The target is the ribosomal subunit interface protein from unclassified Planctomycetota.

Target sequence: MQIEVTARHESITTDMRDRAAEKARHLLKYYDRIQSIRVVLNKGGDGFSCEMIADLEHSGDLLAHTAGHNMRAVIDQTEERLERQLLDHKKRTRHRKGRGPNPHQPTRT

Starting binder: QMTKEDELEDVRMLARLVRRFVEKIKNGEDVGEDNYEGLMSIIRWYAKNPLARRLKRILERAYRAYLERKAAEQ

A model of the two together, with the target as the first chain:
Amino acid sequence: MQIEVTARHESITTDMRDRAAEKARHLLKYYDRIQSIRVVLNKGGDGFSCEMIADLEHSGDLLAHTAGHNMRAVIDQTEERLERQLLDHKKRTRHRKGRGPNPHQPTRT
Amino acid sequence: QMTKEDELEDVRMLARLVRRFVEKIKNGEDVGEDNYEGLMSIIRWYAKNPLARRLKRILERAYRAYLERKAAEQ
């Protein structure tokens, strides 16, 4: 199974864990280079946090982490930031539909 | 409040992630601002942990060097 959700505090509910797992499952469905996603849900004195780490085949890790007072919002924000990184990564890997296998690389950028 | 074992596990993972990020920079690879901000956010969550404070200095130094390299390439 490619999704692991860890709760680091007893106040983190099953509903919060389920929402995080659903968000991670969405990413796995639409980004086939992801081998696994690790999610850590936490609570501190100032609120909640969510960490998501996507392990990419041959490309290492992408991660997002946010904190705030509303765990549902924190989970959503973390997923959104990770998805932005996944989209950027997809654009940077040679997509066969866009350019073909032999792209020209200019020296500026 | 988390257990000490849980915090140690989380900070050890942070250390691995920071090390990989820094290694990409040392190898001349590009890194992302969003990934840097995510690492810094974890570091702030563990701000009182001595290893996280050390990782903060390592990460900031590496990212500054990266930005200087990118500016010189412009």

All structures and binding effects described here are computed predictions, not measurements.

## Variant 1: Tyr46

With the starting binder as the baseline, what follows from changing tyrosine 46 to alanine in its second helix?

Prediction: The modelled interface deteriorates. Tyr46 hydrogen-bonds to the target's Asn42, whereas alanine has no lasting contact. The missing bond may explain the decline, though binder Leu17 also loses touch with target Ile53.

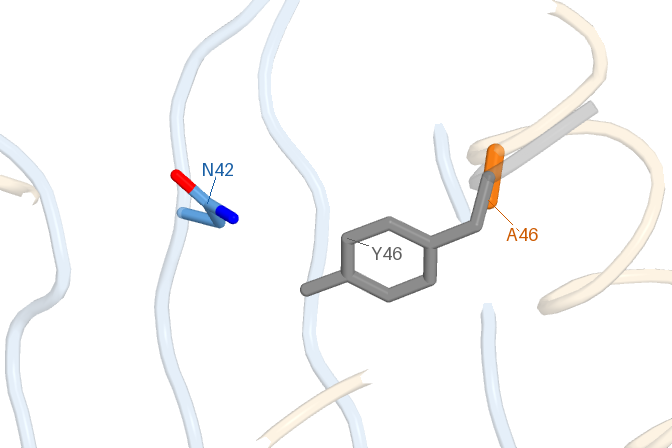
Tyrosine 46 (gray) to alanine (orange), with the target's Asn42 in blue. The close-ups each come from a single predicted structure, whose polar contacts are dashed; the text follows the consensus of the predictions, so the two can differ.

## Variant 2: Leu39

Does it matter if the second helix has leucine 39 changed to isoleucine?

Prediction: This variant comes out behind. Leucine rests against target Leu63, which isoleucine only grazes. The two side chains are equal in size but branch differently, so shape probably counts here. Binder Met2 and Leu17 each lose a contact too.

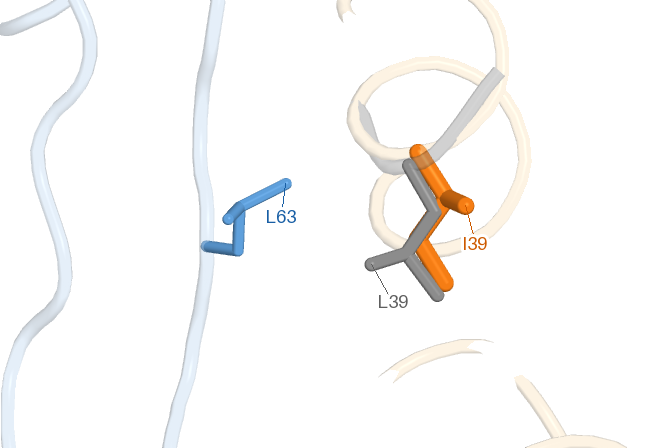
Leucine 39 to isoleucine, with target Leu63.

## Variant 3: Ser41

What happens on editing serine 41 to glutamine in the same helix?

Prediction: Computed affinity falls. Serine lies against target His65 and hydrogen-bonds to both its backbone and its side chain. Glutamine keeps the packing without those bonds, perhaps because its polar group reaches too far.

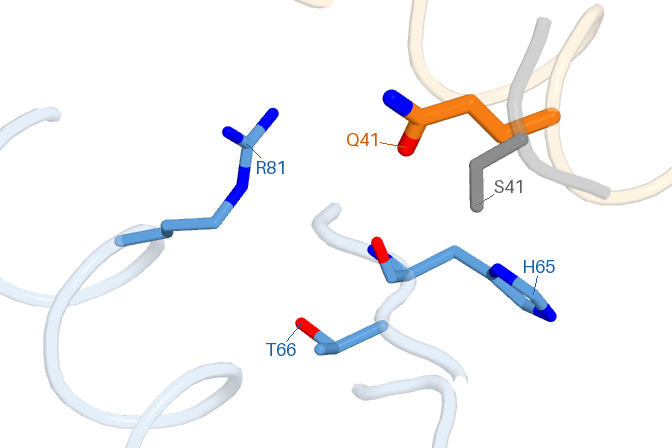
Serine 41 to glutamine, with target His65, Thr66 and Arg81.

## Variant 4: Trp45

How does the binder fare with tryptophan 45 to tyrosine, further along that helix?

Prediction: Modelled affinity is lower. Tryptophan spreads across the target's Asn42, Lys43, Gly44, Phe48, Ser49, His65 and Ala67. Tyrosine merely brushes Gly44, and the binder shifts position. This broad patch seems to need the larger double ring.

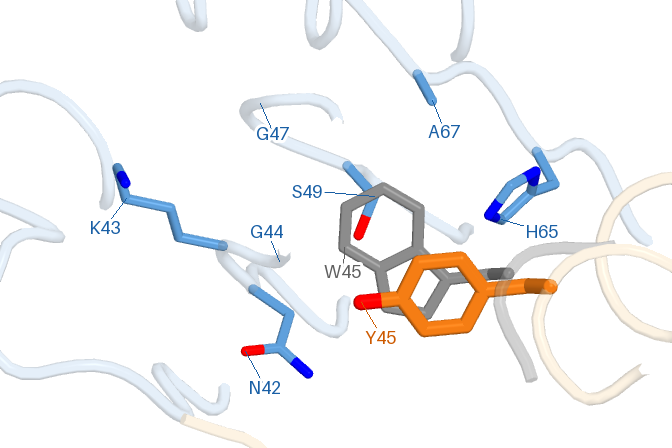
Tryptophan 45 to tyrosine, with target residues including Asn42, Gly44 and His65.

## Variant 5: Asp10

In the binder's first helix, what is the effect of aspartate 10 to leucine?

Prediction: Computed affinity falls steeply. Aspartate forms a salt bridge with target Arg8, and with leucine the binder cannot be placed reliably on the target. Leucine offers arginine neither a charge nor a side-chain hydrogen bond, which likely removes an anchor. The starting binder remains the baseline.

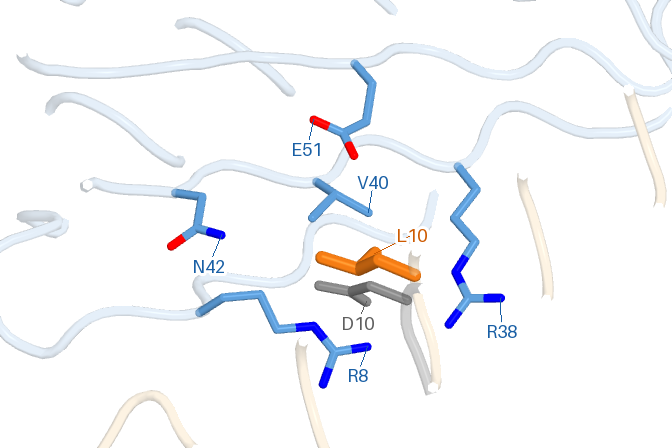
Aspartate 10 to leucine, with target Arg8, Arg38, Val40, Asn42 and Glu51.

## Variant 6: Leu17

What about leucine 17 to valine, also in the first helix?

Prediction: Computed affinity rises steeply, and the edit enters the baseline. Valine keeps leucine's contacts with target Ile53 and Asp61 and adds Leu63. Nearby, binder Arg16 gains a salt bridge to target Asp61, while binder Arg20 gains one to target Asp55 and settles against Gly60. A shorter hydrophobic side chain may let this stretch of helix fit more closely against the target's strands.

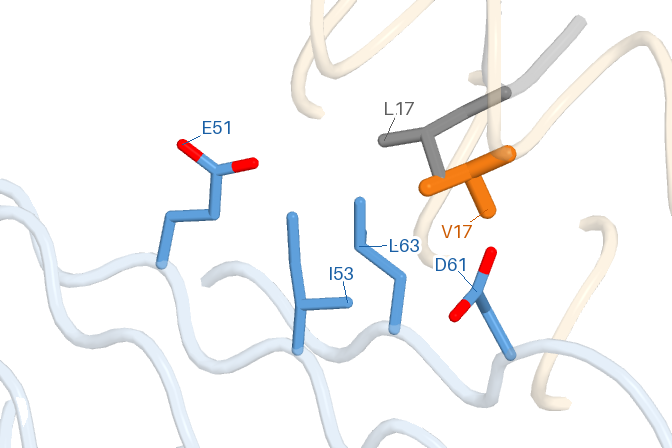
Leucine 17 to valine, with target Glu51, Ile53, Asp61 and Leu63.

## Variant 7: Ile42

With Val17 in place, what does isoleucine 42 to alanine do in the second helix?

Prediction: The modelled interface improves, and this edit is carried forward too. Isoleucine touches target Glu51, Leu63 and His65, while alanine reaches only His65. However, binder Ser41 gains a hydrogen bond from its own backbone to His65. Removing bulk plausibly lets neighbouring residues sit better, even as the edited residue touches less.

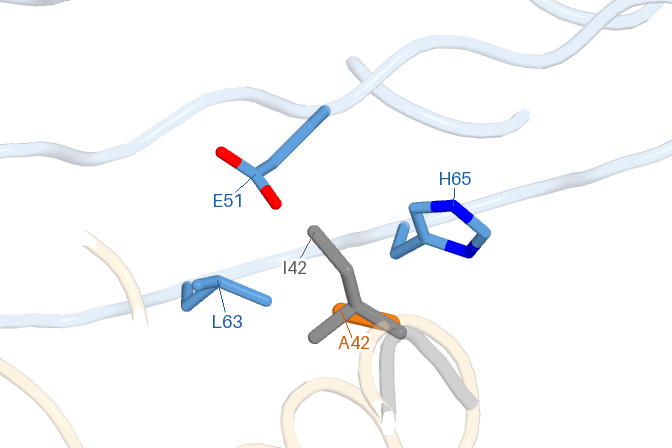
Isoleucine 42 to alanine, with target Glu51, Leu63 and His65.

## Variant 8: Asn35

How does asparagine 35 to histidine, in the second helix, compare with this new baseline?

Prediction: Modelled affinity is about the same, so Asn35 stays. Asparagine hydrogen-bonds to the backbone of target Asp61 and Leu63 and lies against Leu62 and Gln85. Histidine gives up the Asp61 bond but keeps the rest and adds packing with Leu63, apparently an even trade.

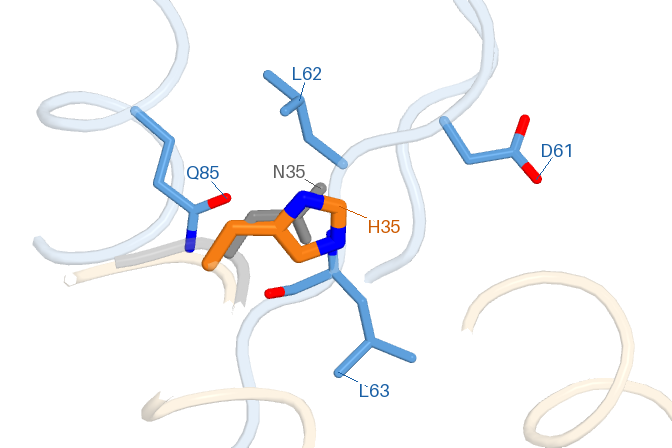
Asparagine 35 to histidine, with target Asp61, Leu62, Leu63 and Gln85.

## Variant 9: Gln1

What comes of glutamine 1 to tyrosine in the binder's opening loop?

Prediction: The variant comes out level and is not kept. Glutamine only skims target Glu10, and tyrosine finds no consistent partner, so there seems little to lose.

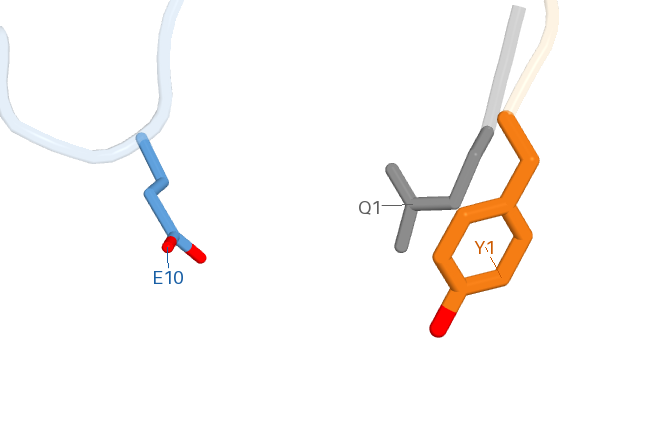
Glutamine 1 to tyrosine, with target Glu10.

## Variant 10: Asn35

Back in the second helix, how does asparagine 35 to threonine fare?

Prediction: The edit is expected to diminish binding. Threonine hydrogen-bonds to target Gln85 but loses the backbone bonds to Asp61 and Leu63 and the packing with Leu62. Binder Arg20 also loses its salt bridge to target Asp61. The short, branched side chain may be unable to reach that strand.

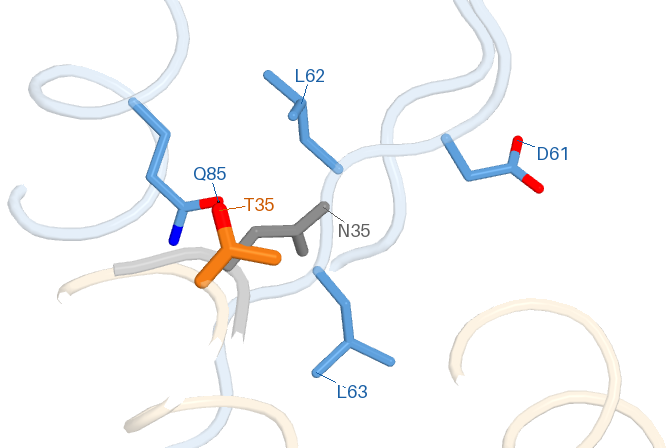
Asparagine 35 to threonine, with target Asp61, Leu62, Leu63 and Gln85.

## Variant 11: Glu9

What if a charge in the first helix is reversed, glutamate 9 to arginine?

Prediction: Computed affinity holds roughly steady, and Glu9 remains. Salt bridges to target Arg8 and Arg38 give way to a positive charge near Arg8. That would normally be unfavourable, and the contacts do not explain why it is tolerated.

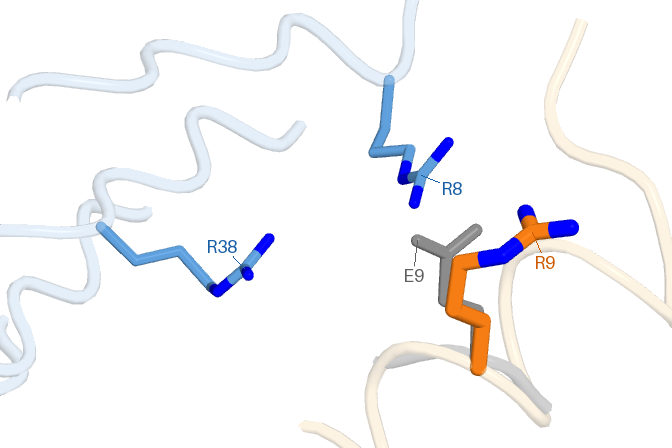
Glutamate 9 to arginine, with target Arg8 and Arg38.

## Variant 12: Leu14

How does the interface respond to leucine 14 to phenylalanine in the first helix?

Prediction: The modelled interface deteriorates. Leucine hardly reaches target Leu63, while phenylalanine presses against it. Binder Tyr46 gains a hydrogen bond to target Glu51, but binder Glu9 now lies near the similarly charged target Glu4. The ring may disturb the fit, though the contacts give no clear cause.

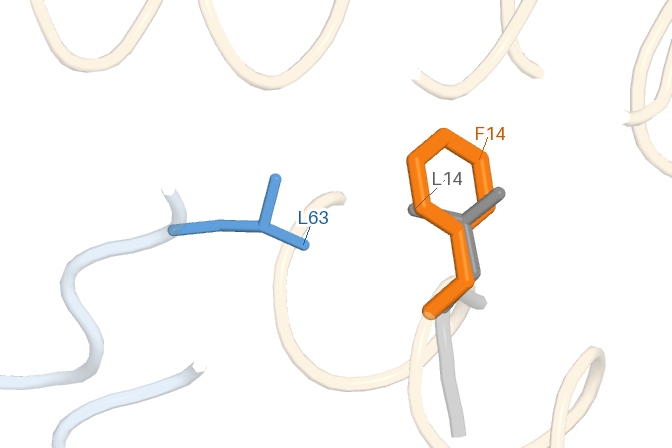
Leucine 14 to phenylalanine, with target Leu63.

## Variant 13: Asp10

What results from aspartate 10 to serine in the first helix?

Prediction: Computed affinity is lower. The salt bridge to target Arg8 becomes a hydrogen bond from a neutral side chain. Together with the leucine variant, this suggests that the position needs a negative charge and that polarity alone falls short.

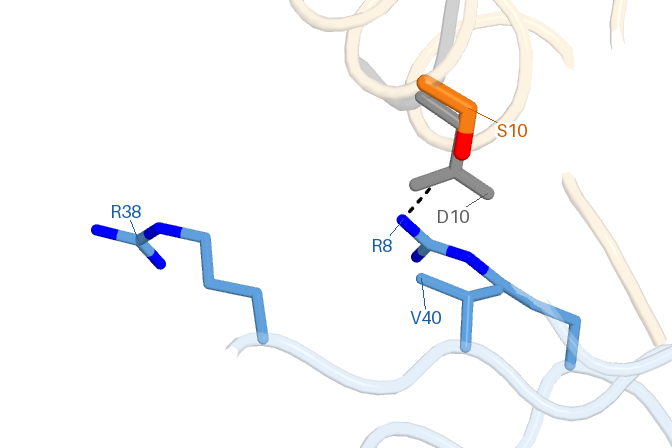
Aspartate 10 to serine, with target Arg8, Arg38 and Val40.

## Variant 14: Asp34

Does lengthening a second-helix side chain, aspartate 34 to glutamate, make a difference?

Prediction: Modelled affinity scarcely moves, and the baseline stands. Both residues form a salt bridge with target Arg84, contact Gln85 and sit near the negative Asp88. Glutamate adds packing with Arg84, but the unchanged charge pattern probably matters more.

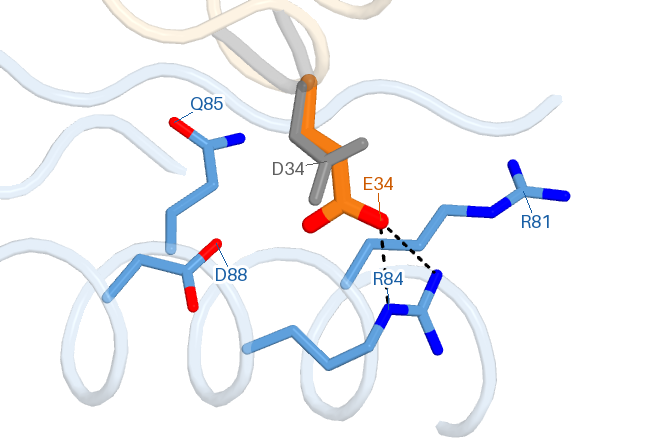
Aspartate 34 to glutamate, with target Arg81, Arg84, Gln85 and Asp88.

## Variant 15: Arg16

Where does arginine 16 to valine, in the first helix, leave the binder?

Prediction: It comes out about even, so Arg16 is retained. The salt bridge to target Asp61 disappears, and valine makes no stable contact. Binder Arg20 also pairs with Asp61, which may make this bridge dispensable.

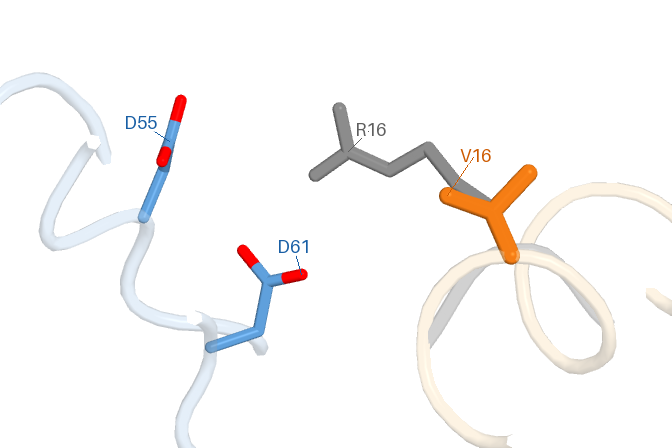
Arginine 16 to valine, with target Asp55 and Asp61.

## Variant 16: Met13

What happens when methionine 13 to glutamate adds a charge to the first helix?

Prediction: Computed affinity is essentially unchanged, and Met13 stays. Methionine lies against target Arg38 and Ile53. Glutamate still touches Ile53 and forms a salt bridge with Arg38, so this partly charged, partly hydrophobic spot appears to accept either chemistry.

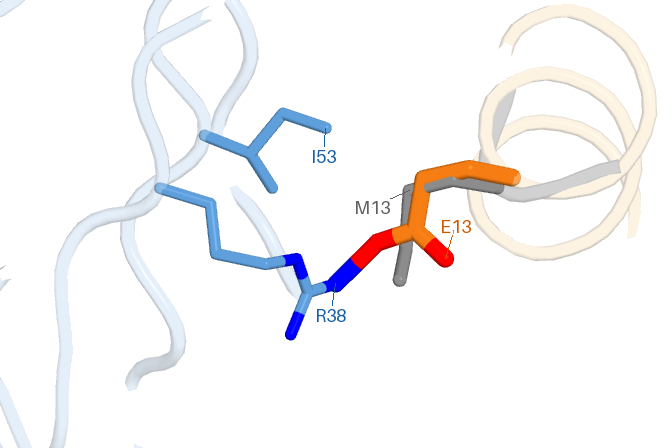
Methionine 13 to glutamate, with target Arg38 and Ile53.

## Variant 17: Gln1

In the opening loop, what does glutamine 1 to leucine do?

Prediction: Expected binding is similar, and the edit is set aside. A faint contact with target Glu10 is replaced by packing with His9. As with tyrosine, the result suggests that this end of the binder contributes little.

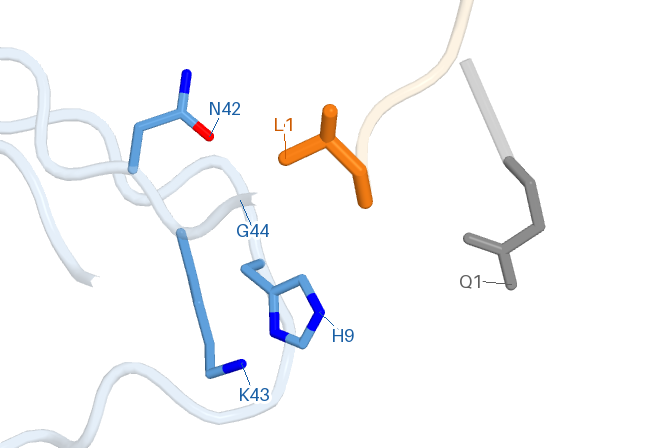
Glutamine 1 to leucine, with the old binder overlaid on the new pose beside target His9, Asn42, Lys43 and Gly44.

## Variant 18: Asn35

How does a hydrophobic edit, asparagine 35 to leucine, play out in the second helix?

Prediction: The modelled interface is about as good as before, and Asn35 is kept. Leucine loses the hydrogen bonds to the target's backbone and the Gln85 contact, but nestles against target Leu62 and Leu63. Asparagine, histidine and leucine all engage that pair while threonine does not, so reaching it may matter more than hydrogen bonding.

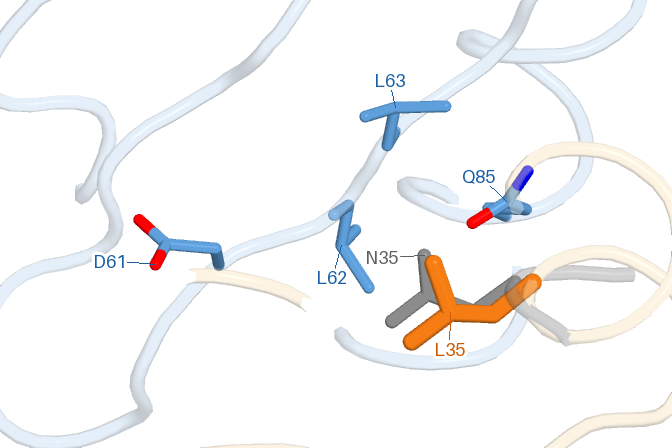
Asparagine 35 to leucine, with target Asp61, Leu62, Leu63 and Gln85.

## Variant 19: Leu51

What is the effect of leucine 51 to arginine in the binder's third helix?

Prediction: Computed affinity stays much the same, and the baseline is unchanged. Neither side chain keeps in contact with the target, which probably explains the indifference.

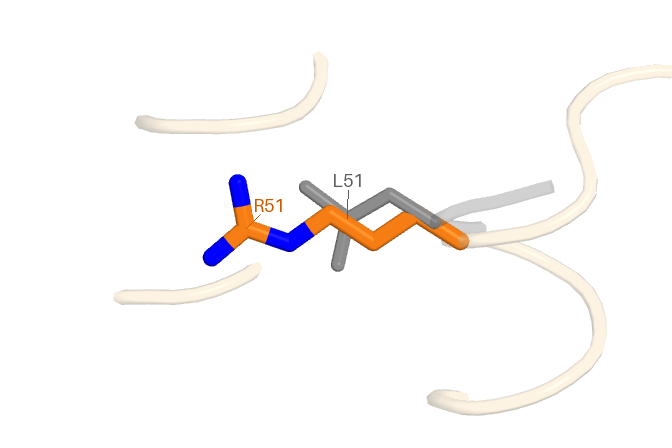
Leucine 51 to arginine, with no target residue near enough to show.

## What the predictions favor

The best design overall combines leucine 17 to valine with isoleucine 42 to alanine. Its interface is modelled with confidence, and its predicted affinity is far higher than the starting binder's.

Final binder: QMTKEDELEDVRMLARVVRRFVEKIKNGEDVGEDNYEGLMSAIRWYAKNPLARRLKRILERAYRAYLERKAAEQ

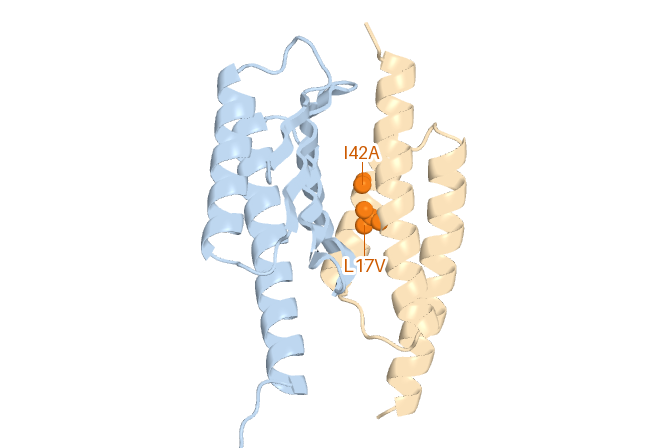
The final complex, with the target pale blue, the binder pale orange and the binder's Val17 and Ala42 side chains as orange spheres.

The predictions favor two helices fitted against the target's strands, with compact hydrophobic side chains at binder positions 17 and 42: valine facing target Ile53 and Leu63, and alanine facing His65. Around these, they favor a negative charge at position 10 for target Arg8, leucine at 39 for Leu63, a small hydrogen-bonding serine at 41 for His65, and tryptophan at 45 for the broad patch around Gly44. Position 35 appears to need a side chain that reaches target Leu62 and Leu63. Tyrosine is preferred to alanine at 46 in the starting binder, although it is not among the final design's main contacts.

Binder positions 1, 9, 13, 16, 34 and 51 tolerate the edits tried, so not every modelled salt bridge is essential. The predictions argue against neutralising Asp10, shrinking Trp45, lengthening Ser41, enlarging Leu14 to phenylalanine, and placing threonine at 35 or isoleucine at 39, both of which branch close to the backbone.